Biochemist: The target is mycothiol acetyltransferase: MNSAPAPLVRRLAPEDAPALRQLRLDALRETPEAFGSSYEEEHTLTLEDIRGWIAPADDSAMFGVFAGDALAGIIGVARQRKLKMRHKAHVWSVYVAPPWRGRGLARLLMRAAIDHAAAMRGVRTVQLSVTANNAAACQLYASLGFEQYGHEQEALCVNGTLYDELLMALPLPGR

The starting design is a 68-residue minibinder: MDEEDEKLSHDELIAKILEIAWDVFRKNPDQLTYEGKPIGPSQLKEIMKKMSTDELKKLLKKYKDKYQ

Predicted starting complex, target first:
């Protein structure tokens, strides 16, 4: 077994758009119940849209974890838009490609997203939703200190199958 | 409709709508919609280029109401 370099977690930049697009579309095909969006909705996005999606912004970012040159996983983090909700951020698009699973990469991505949210002045909590039957993801989030605050019955319908989602939140250390 | 928006040119209206659209899209891409369907801001821009000034004013008001 080769001694691969340590995984690198970094913020995605516009030049990462082709890799991001491919990984995101792969995720939507593999586990459509894990995302609110669909392959059919996203495959029509242009590379210009994807580049703009990950262009530098104060209130949002996407992070990738790289194994060598391969983009192995992604996560999004964004501050709530509305003025009364700006104390909240959310995490979304958590995905690690199958060959890279079981190596702690999702935890690294979550840490990067949480740290980014904590650096946003005035953000006091991070929220996410997760498909209730995704035991591995639920365990990971609980181990990071997320606590369930809600349960949305029948949150998604994918090919006629209904999926519940758990709503979870992590209070950020005082800043 | 705001009086300031009534004075905007066609290009200025597109720019203002795109500012809202990019903010929404970067934070949650499936929340940006046009006619009830998810859309990317570059796709929206191409549609807007073909719209009249009056149609753009209606869209700007709709997006302000929905997203701001």

Where do they meet?

Structural biologist: The binder's second helix lies against target Leu45, Asp49, Gly52 and Trp53, and extends to Asp59 and Arg81. Its third helix meets the target around Thr46 and Asp49. All structures and binding effects here are computed, not measured.

Biochemist: Is D23Y+P41Y a better binder than the starting design?

Structural biologist: No, it is predicted to be far poorer, with no reliable placement on the target. Binder Asp23 and Pro41 only graze target Arg81 and Asp49, respectively. Bulky tyrosines may not fit, though either could be responsible.

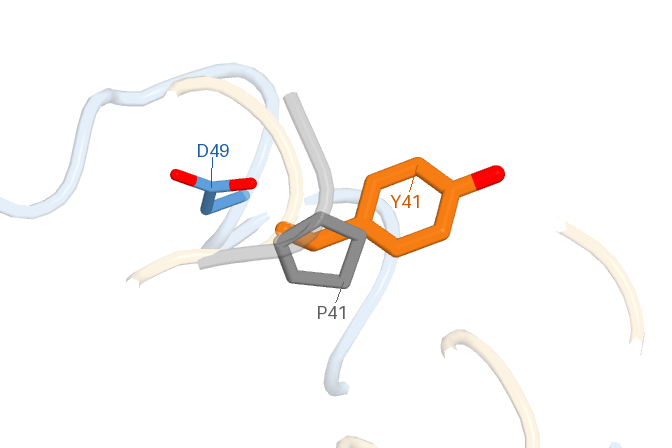
P41Y near target Asp49, overlaid on the earlier pose, with the old side chain gray, the new one orange and target residues blue. Here and below, any dashes link polar atoms that lie close in one sampled model; some don't hold up in repeat predictions, and the text doesn't count them.

Biochemist: What does P29N+P38K do to complex formation?

Structural biologist: It is predicted to favor it. Binder position 29 gives up packing on target Trp53 and Trp92, but Lys38 keeps proline's contact with target Glu41 and adds a salt bridge to Glu42. A positive charge plausibly suits that acidic patch. Binder Phe25 also gains a backbone hydrogen bond to target Trp53. This variant becomes the parent sequence.

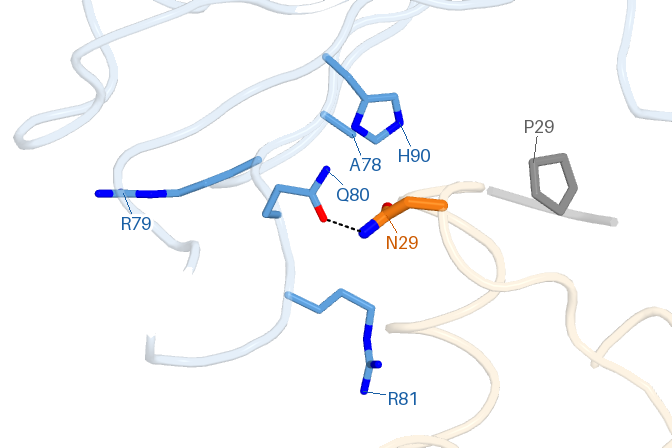
P29N near target Arg79, Gln80, Arg81 and His90, with the old binder overlaid on the new pose.

Biochemist: How would binding shift with N29H+Q31D?

Structural biologist: It is not expected to shift much. Binder His29 hydrogen-bonds to target Arg24 and Glu42 and packs against both tryptophans, but Asp31 finds no lasting partner and Lys38 loses its salt bridge. Gains and losses may cancel. The parent sequence stays.

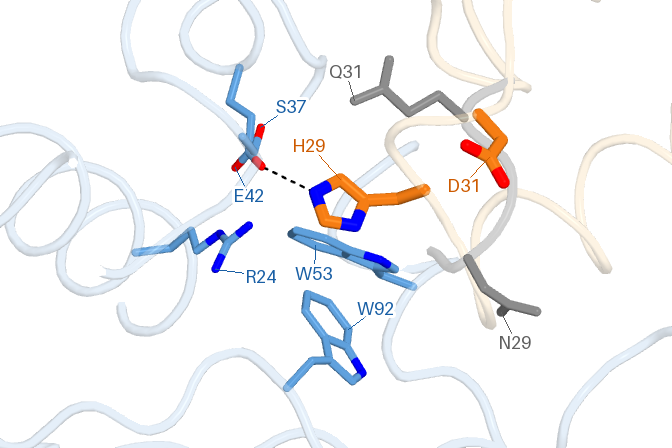
N29H+Q31D with target Arg24, Ser37, Glu42, Trp53 and Trp92, the old binder overlaid on the new pose.

Biochemist: Does D23E+N28A bind better?

Structural biologist: No, about the same in the prediction, so neither change is kept. Binder Glu23 touches target Arg81 without aspartate's salt bridge, while Ala28 rests on target Trp92 as asparagine does. Binder Lys27 also loses several contacts, apparently at little net cost.

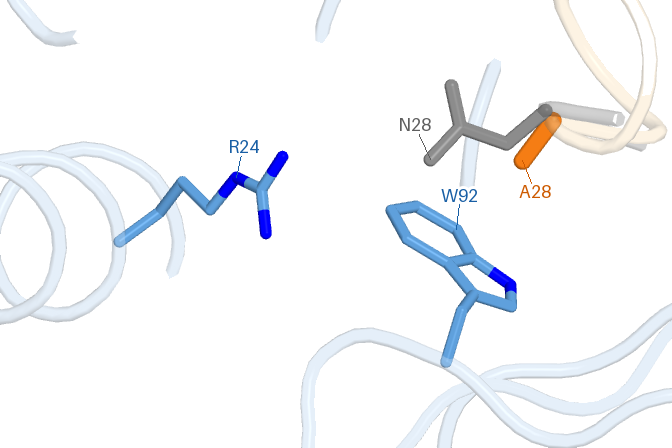
N28A near target Arg24 and Trp92.

Biochemist: Could K27Y+Q31M give a tighter hold?

Structural biologist: Yes, a tighter hold is predicted. Binder Tyr27 gives up lysine's salt bridge to target Asp59, but packs against Asp59, Ser60 and Arg81 and removes a positive charge near Arg86. Binder Met31 lies against target Glu41 and Leu45, where glutamine makes only glancing contacts. Better packing may outweigh the lost salt bridges, which include Lys38's. This is the new parent sequence.

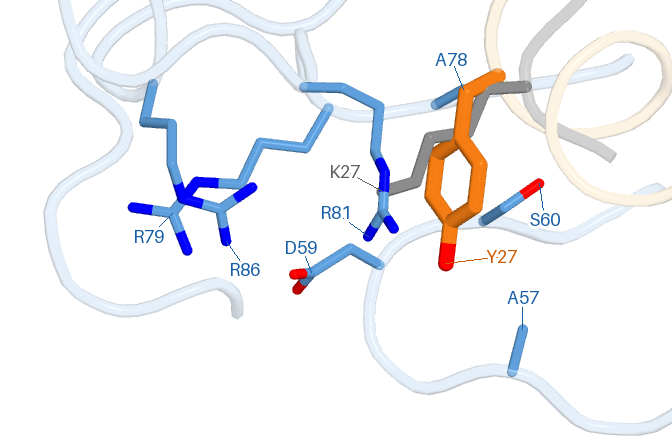
K27Y among target Asp59, Ser60, Arg81 and Arg86.

Biochemist: Is binding better or worse after R26L+Y27F?

Structural biologist: Much worse, the models suggest. Binder Leu26 still touches target Trp53, but cannot replace arginine's hydrogen bond to the Gly52 backbone. Binder Phe27 loses contact with target Ser60, and backbone bonds from both positions disappear. Those polar links probably help seat the helix.

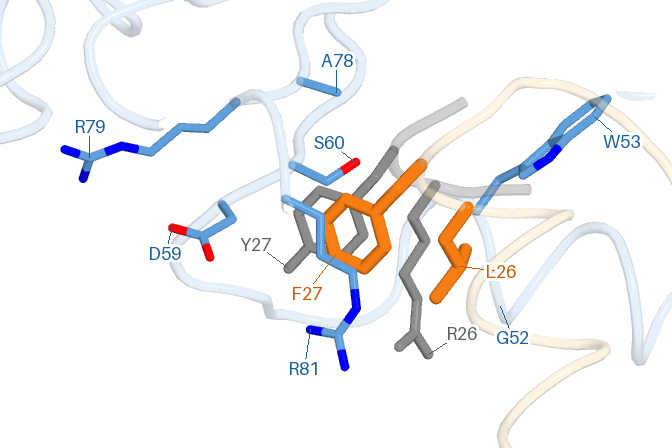
R26L+Y27F with target Gly52, Trp53, Asp59, Ser60 and Arg81.

Biochemist: Would R26K+M31V make a better binder?

Structural biologist: No, a far poorer one is predicted. Binder Lys26 keeps the bond to target Gly52 and adds one to Ala55, but leaves Trp53. The shorter Val31 loses target Glu41 and scarcely reaches Leu45. Charge and hydrogen bonds seem not to compensate for lost packing.

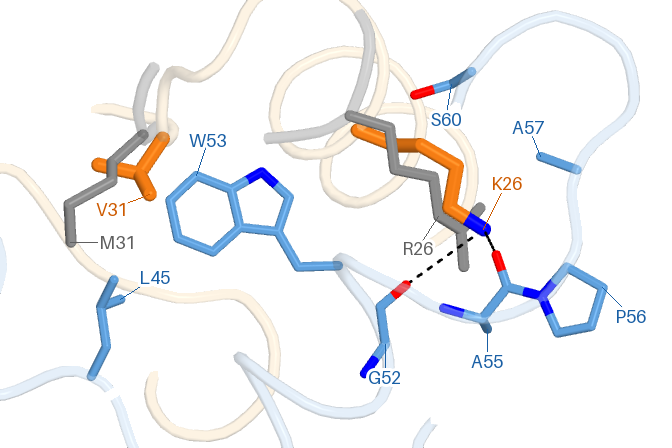
R26K+M31V with target Leu45, Gly52, Trp53, Ala55 and Ser60.

Biochemist: How does M31K+Q43H affect complex formation?

Structural biologist: It is predicted to disfavor it strongly. Binder Lys31 loses methionine's packing, while His43, like glutamine, only skims the target. The binder shifts, recovering Lys38's salt bridge but losing contacts from Phe25 and Arg26 to target Trp53. A charged tip may suit the Leu45 surface poorly.

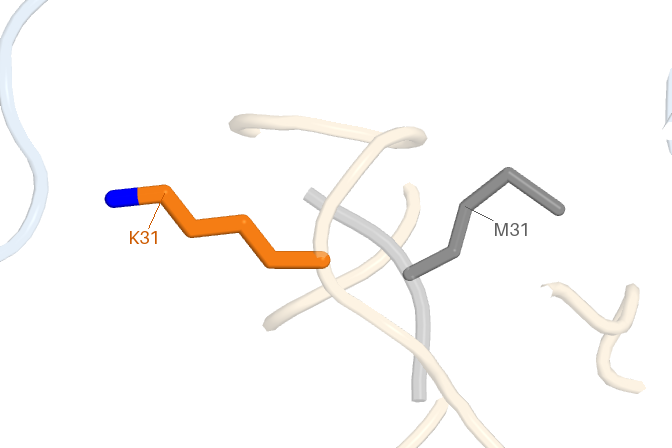
M31K, with the old binder overlaid on the new pose and no target residue close enough to draw.

Biochemist: Which way would D23Y+F25I move binding?

Structural biologist: The models say it would weaken greatly. Binder Tyr23 swaps a salt bridge with target Arg81 for packing, and Tyr27 loses its contact with that arginine. Binder Ile25 keeps target Trp53 but loses Leu45, perhaps because it lacks phenylalanine's reach.

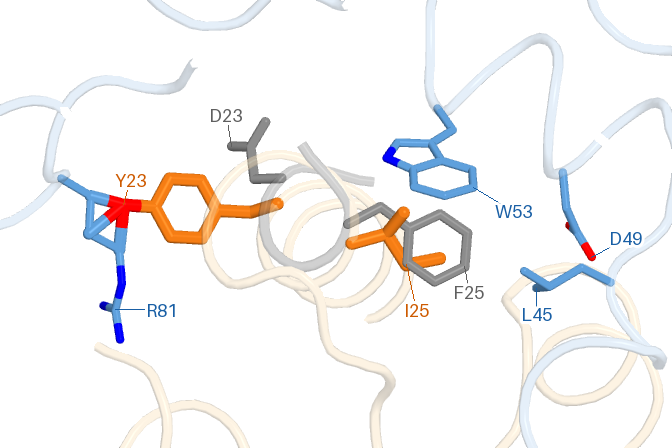
D23Y+F25I with target Leu45, Asp49, Trp53 and Arg81.

Biochemist: Does the binder do better with K38Y+P41K?

Structural biologist: No, it is predicted to bind far worse, with no dependable pose. In the parent sequence, Lys38 rests against target Glu41, and Pro41 against target Asp49. Lysine might seem a good partner for that aspartate, but proline's compact, rigid ring may matter more.

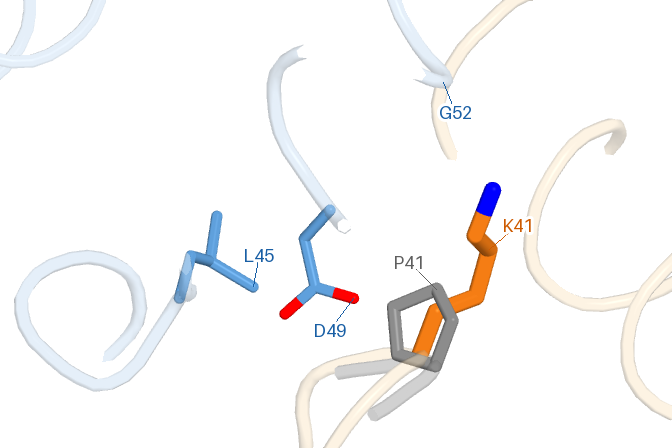
P41K near target Leu45, Asp49 and Gly52.

Biochemist: Might N28D+K57R tighten the hold?

Structural biologist: Yes, the computed hold is tighter. Binder Asn28 has no persistent contact, whereas Asp28 forms a salt bridge with target Arg81, taking over from Asp23. Binder Tyr27 and Tyr67 gain hydrogen bonds to target Asp58 and Arg81, respectively. Position 57 stays off the interface, so Asp28 is the likelier contributor, though it isn't tested alone. Both changes join the parent sequence.

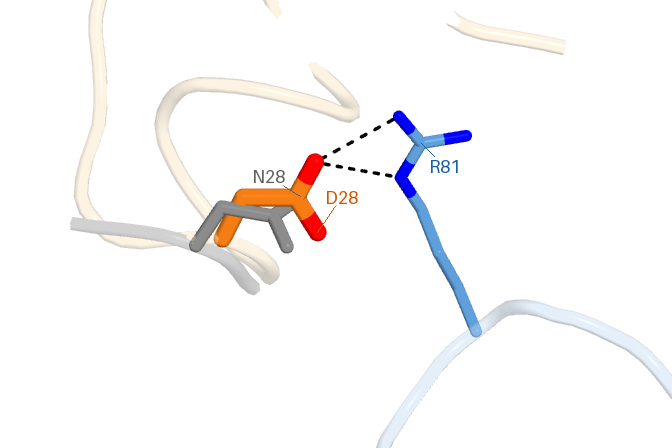
N28D beside target Arg81.

Biochemist: Better or worse with R26E+Y67R?

Structural biologist: Far worse in the models, which find no convincing complex. Binder Glu26 cannot donate arginine's hydrogen bond to the target's Gly52 backbone. Replacing Tyr67, which has a backbone bond to target Arg81, may also bring like charges together.

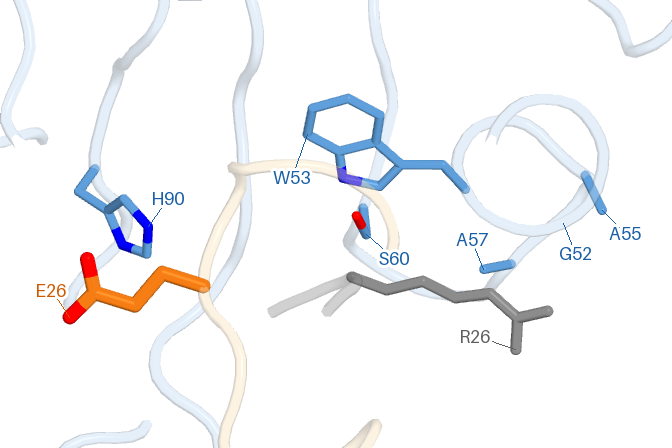
R26E overlaid on the earlier pose, near target Gly52, Trp53 and Ser60.

Biochemist: Is W22Y+F25M a better binder than the parent sequence?

Structural biologist: Yes, it is predicted to be better, and it becomes the parent sequence. Binder Tyr22 covers target Asp49 and Gly52 as tryptophan does. Met25 loses Asp49 but still spans target Leu45 and Trp53, and binder Gln43 gains a hydrogen bond to target Thr44. Slimmer side chains may settle more easily, but the contacts don't clearly explain the gain.

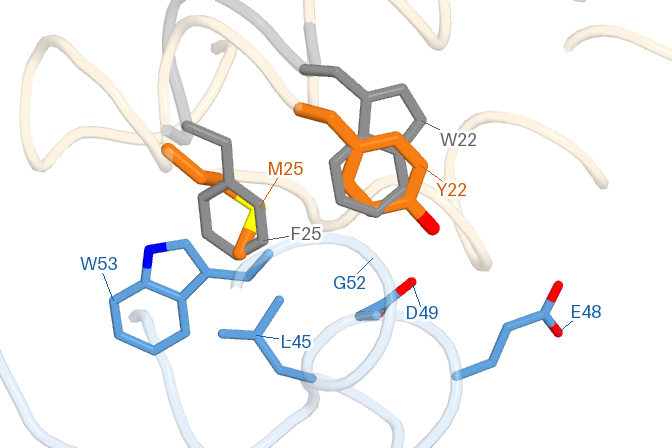
W22Y+F25M with target Leu45, Asp49, Gly52 and Trp53.

Biochemist: What would M25H+Y27R do to complex formation?

Structural biologist: It is expected to be strongly disfavored. The more polar His25 keeps target Trp53 but loses Leu45. Binder Arg27 gains a salt bridge to target Asp59, yet loses Ser60 and sits near the positive Arg81 and Arg86. Repulsion and poorer packing could both contribute.

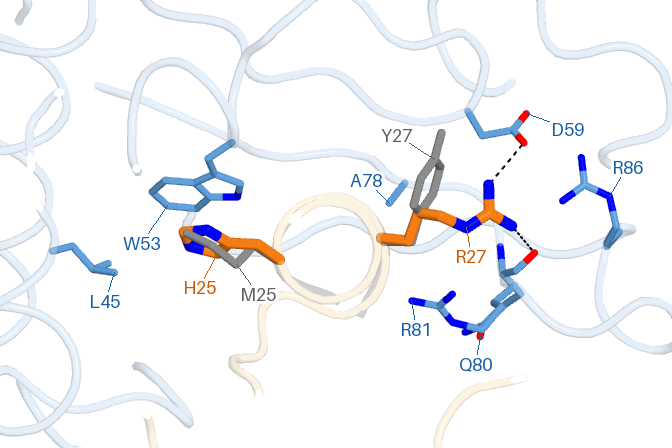
M25H+Y27R with target Leu45, Trp53, Asp59, Arg81 and Arg86.

Biochemist: How would binding respond to N29E+P41N?

Structural biologist: It is predicted to weaken sharply. Binder Glu29 keeps target Trp92 and adds a salt bridge to Arg24, but Asn41 largely loses proline's contact with target Asp49. Every variant replacing Pro41 fares badly, which points to that change, although it never occurs alone.

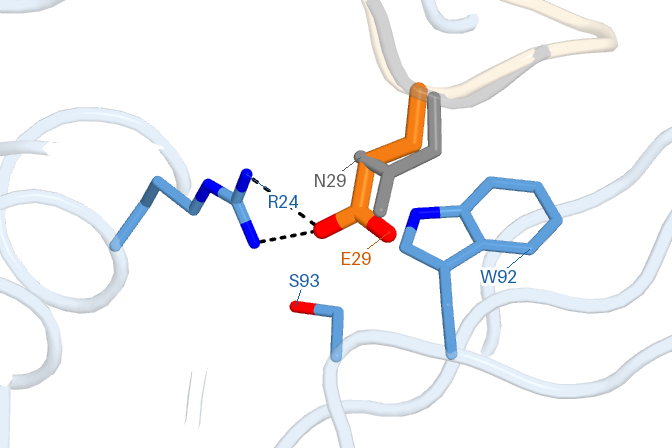
N29E near target Arg24, Trp92 and Ser93.

Biochemist: Which design comes out best overall?

Structural biologist: The one carrying W22Y+F25M+K27Y+N28D+P29N+Q31M+P38K+K57R, predicted to bind far better than the start, with a confidently modelled interface: MDEEDEKLSHDELIAKILEIAYDVMRYDNDMLTYEGKKIGPSQLKEIMKKMSTDELRKLLKKYKDKYQ

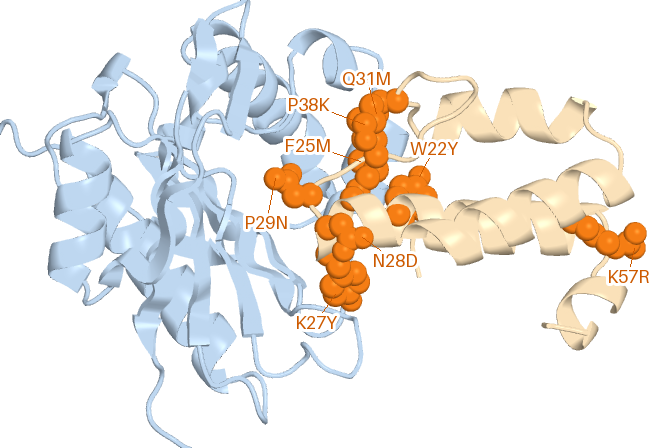
The final complex, with the target pale blue, the binder pale orange and side chains differing from the start as orange spheres.

Biochemist: So what does this target want from a binder?

Structural biologist: The changes come in pairs, so individual preferences are inferences. The predictions favor long, nonpolar side chains at binder positions 25 and 31, with methionines reaching target Leu45 and the one at 25 also meeting Trp53. They favor Arg26, which both bonds to target Gly52 and packs on Trp53, flanked by Tyr22 over target Asp49 and Tyr27 against Ser60 and Arg81. An acidic binder residue at 28 suits target Arg81, and Lys38 suits the acidic patch at target Glu41. Binder Pro41 and the hydrogen-bonding Ser42 are worth keeping beside target Asp49.

They disfavor replacing binder Arg26 or Pro41, putting short or polar side chains where the binder meets target Leu45, and placing positive charge near target Arg81 and Arg86. A new salt bridge does not appear to repay lost packing.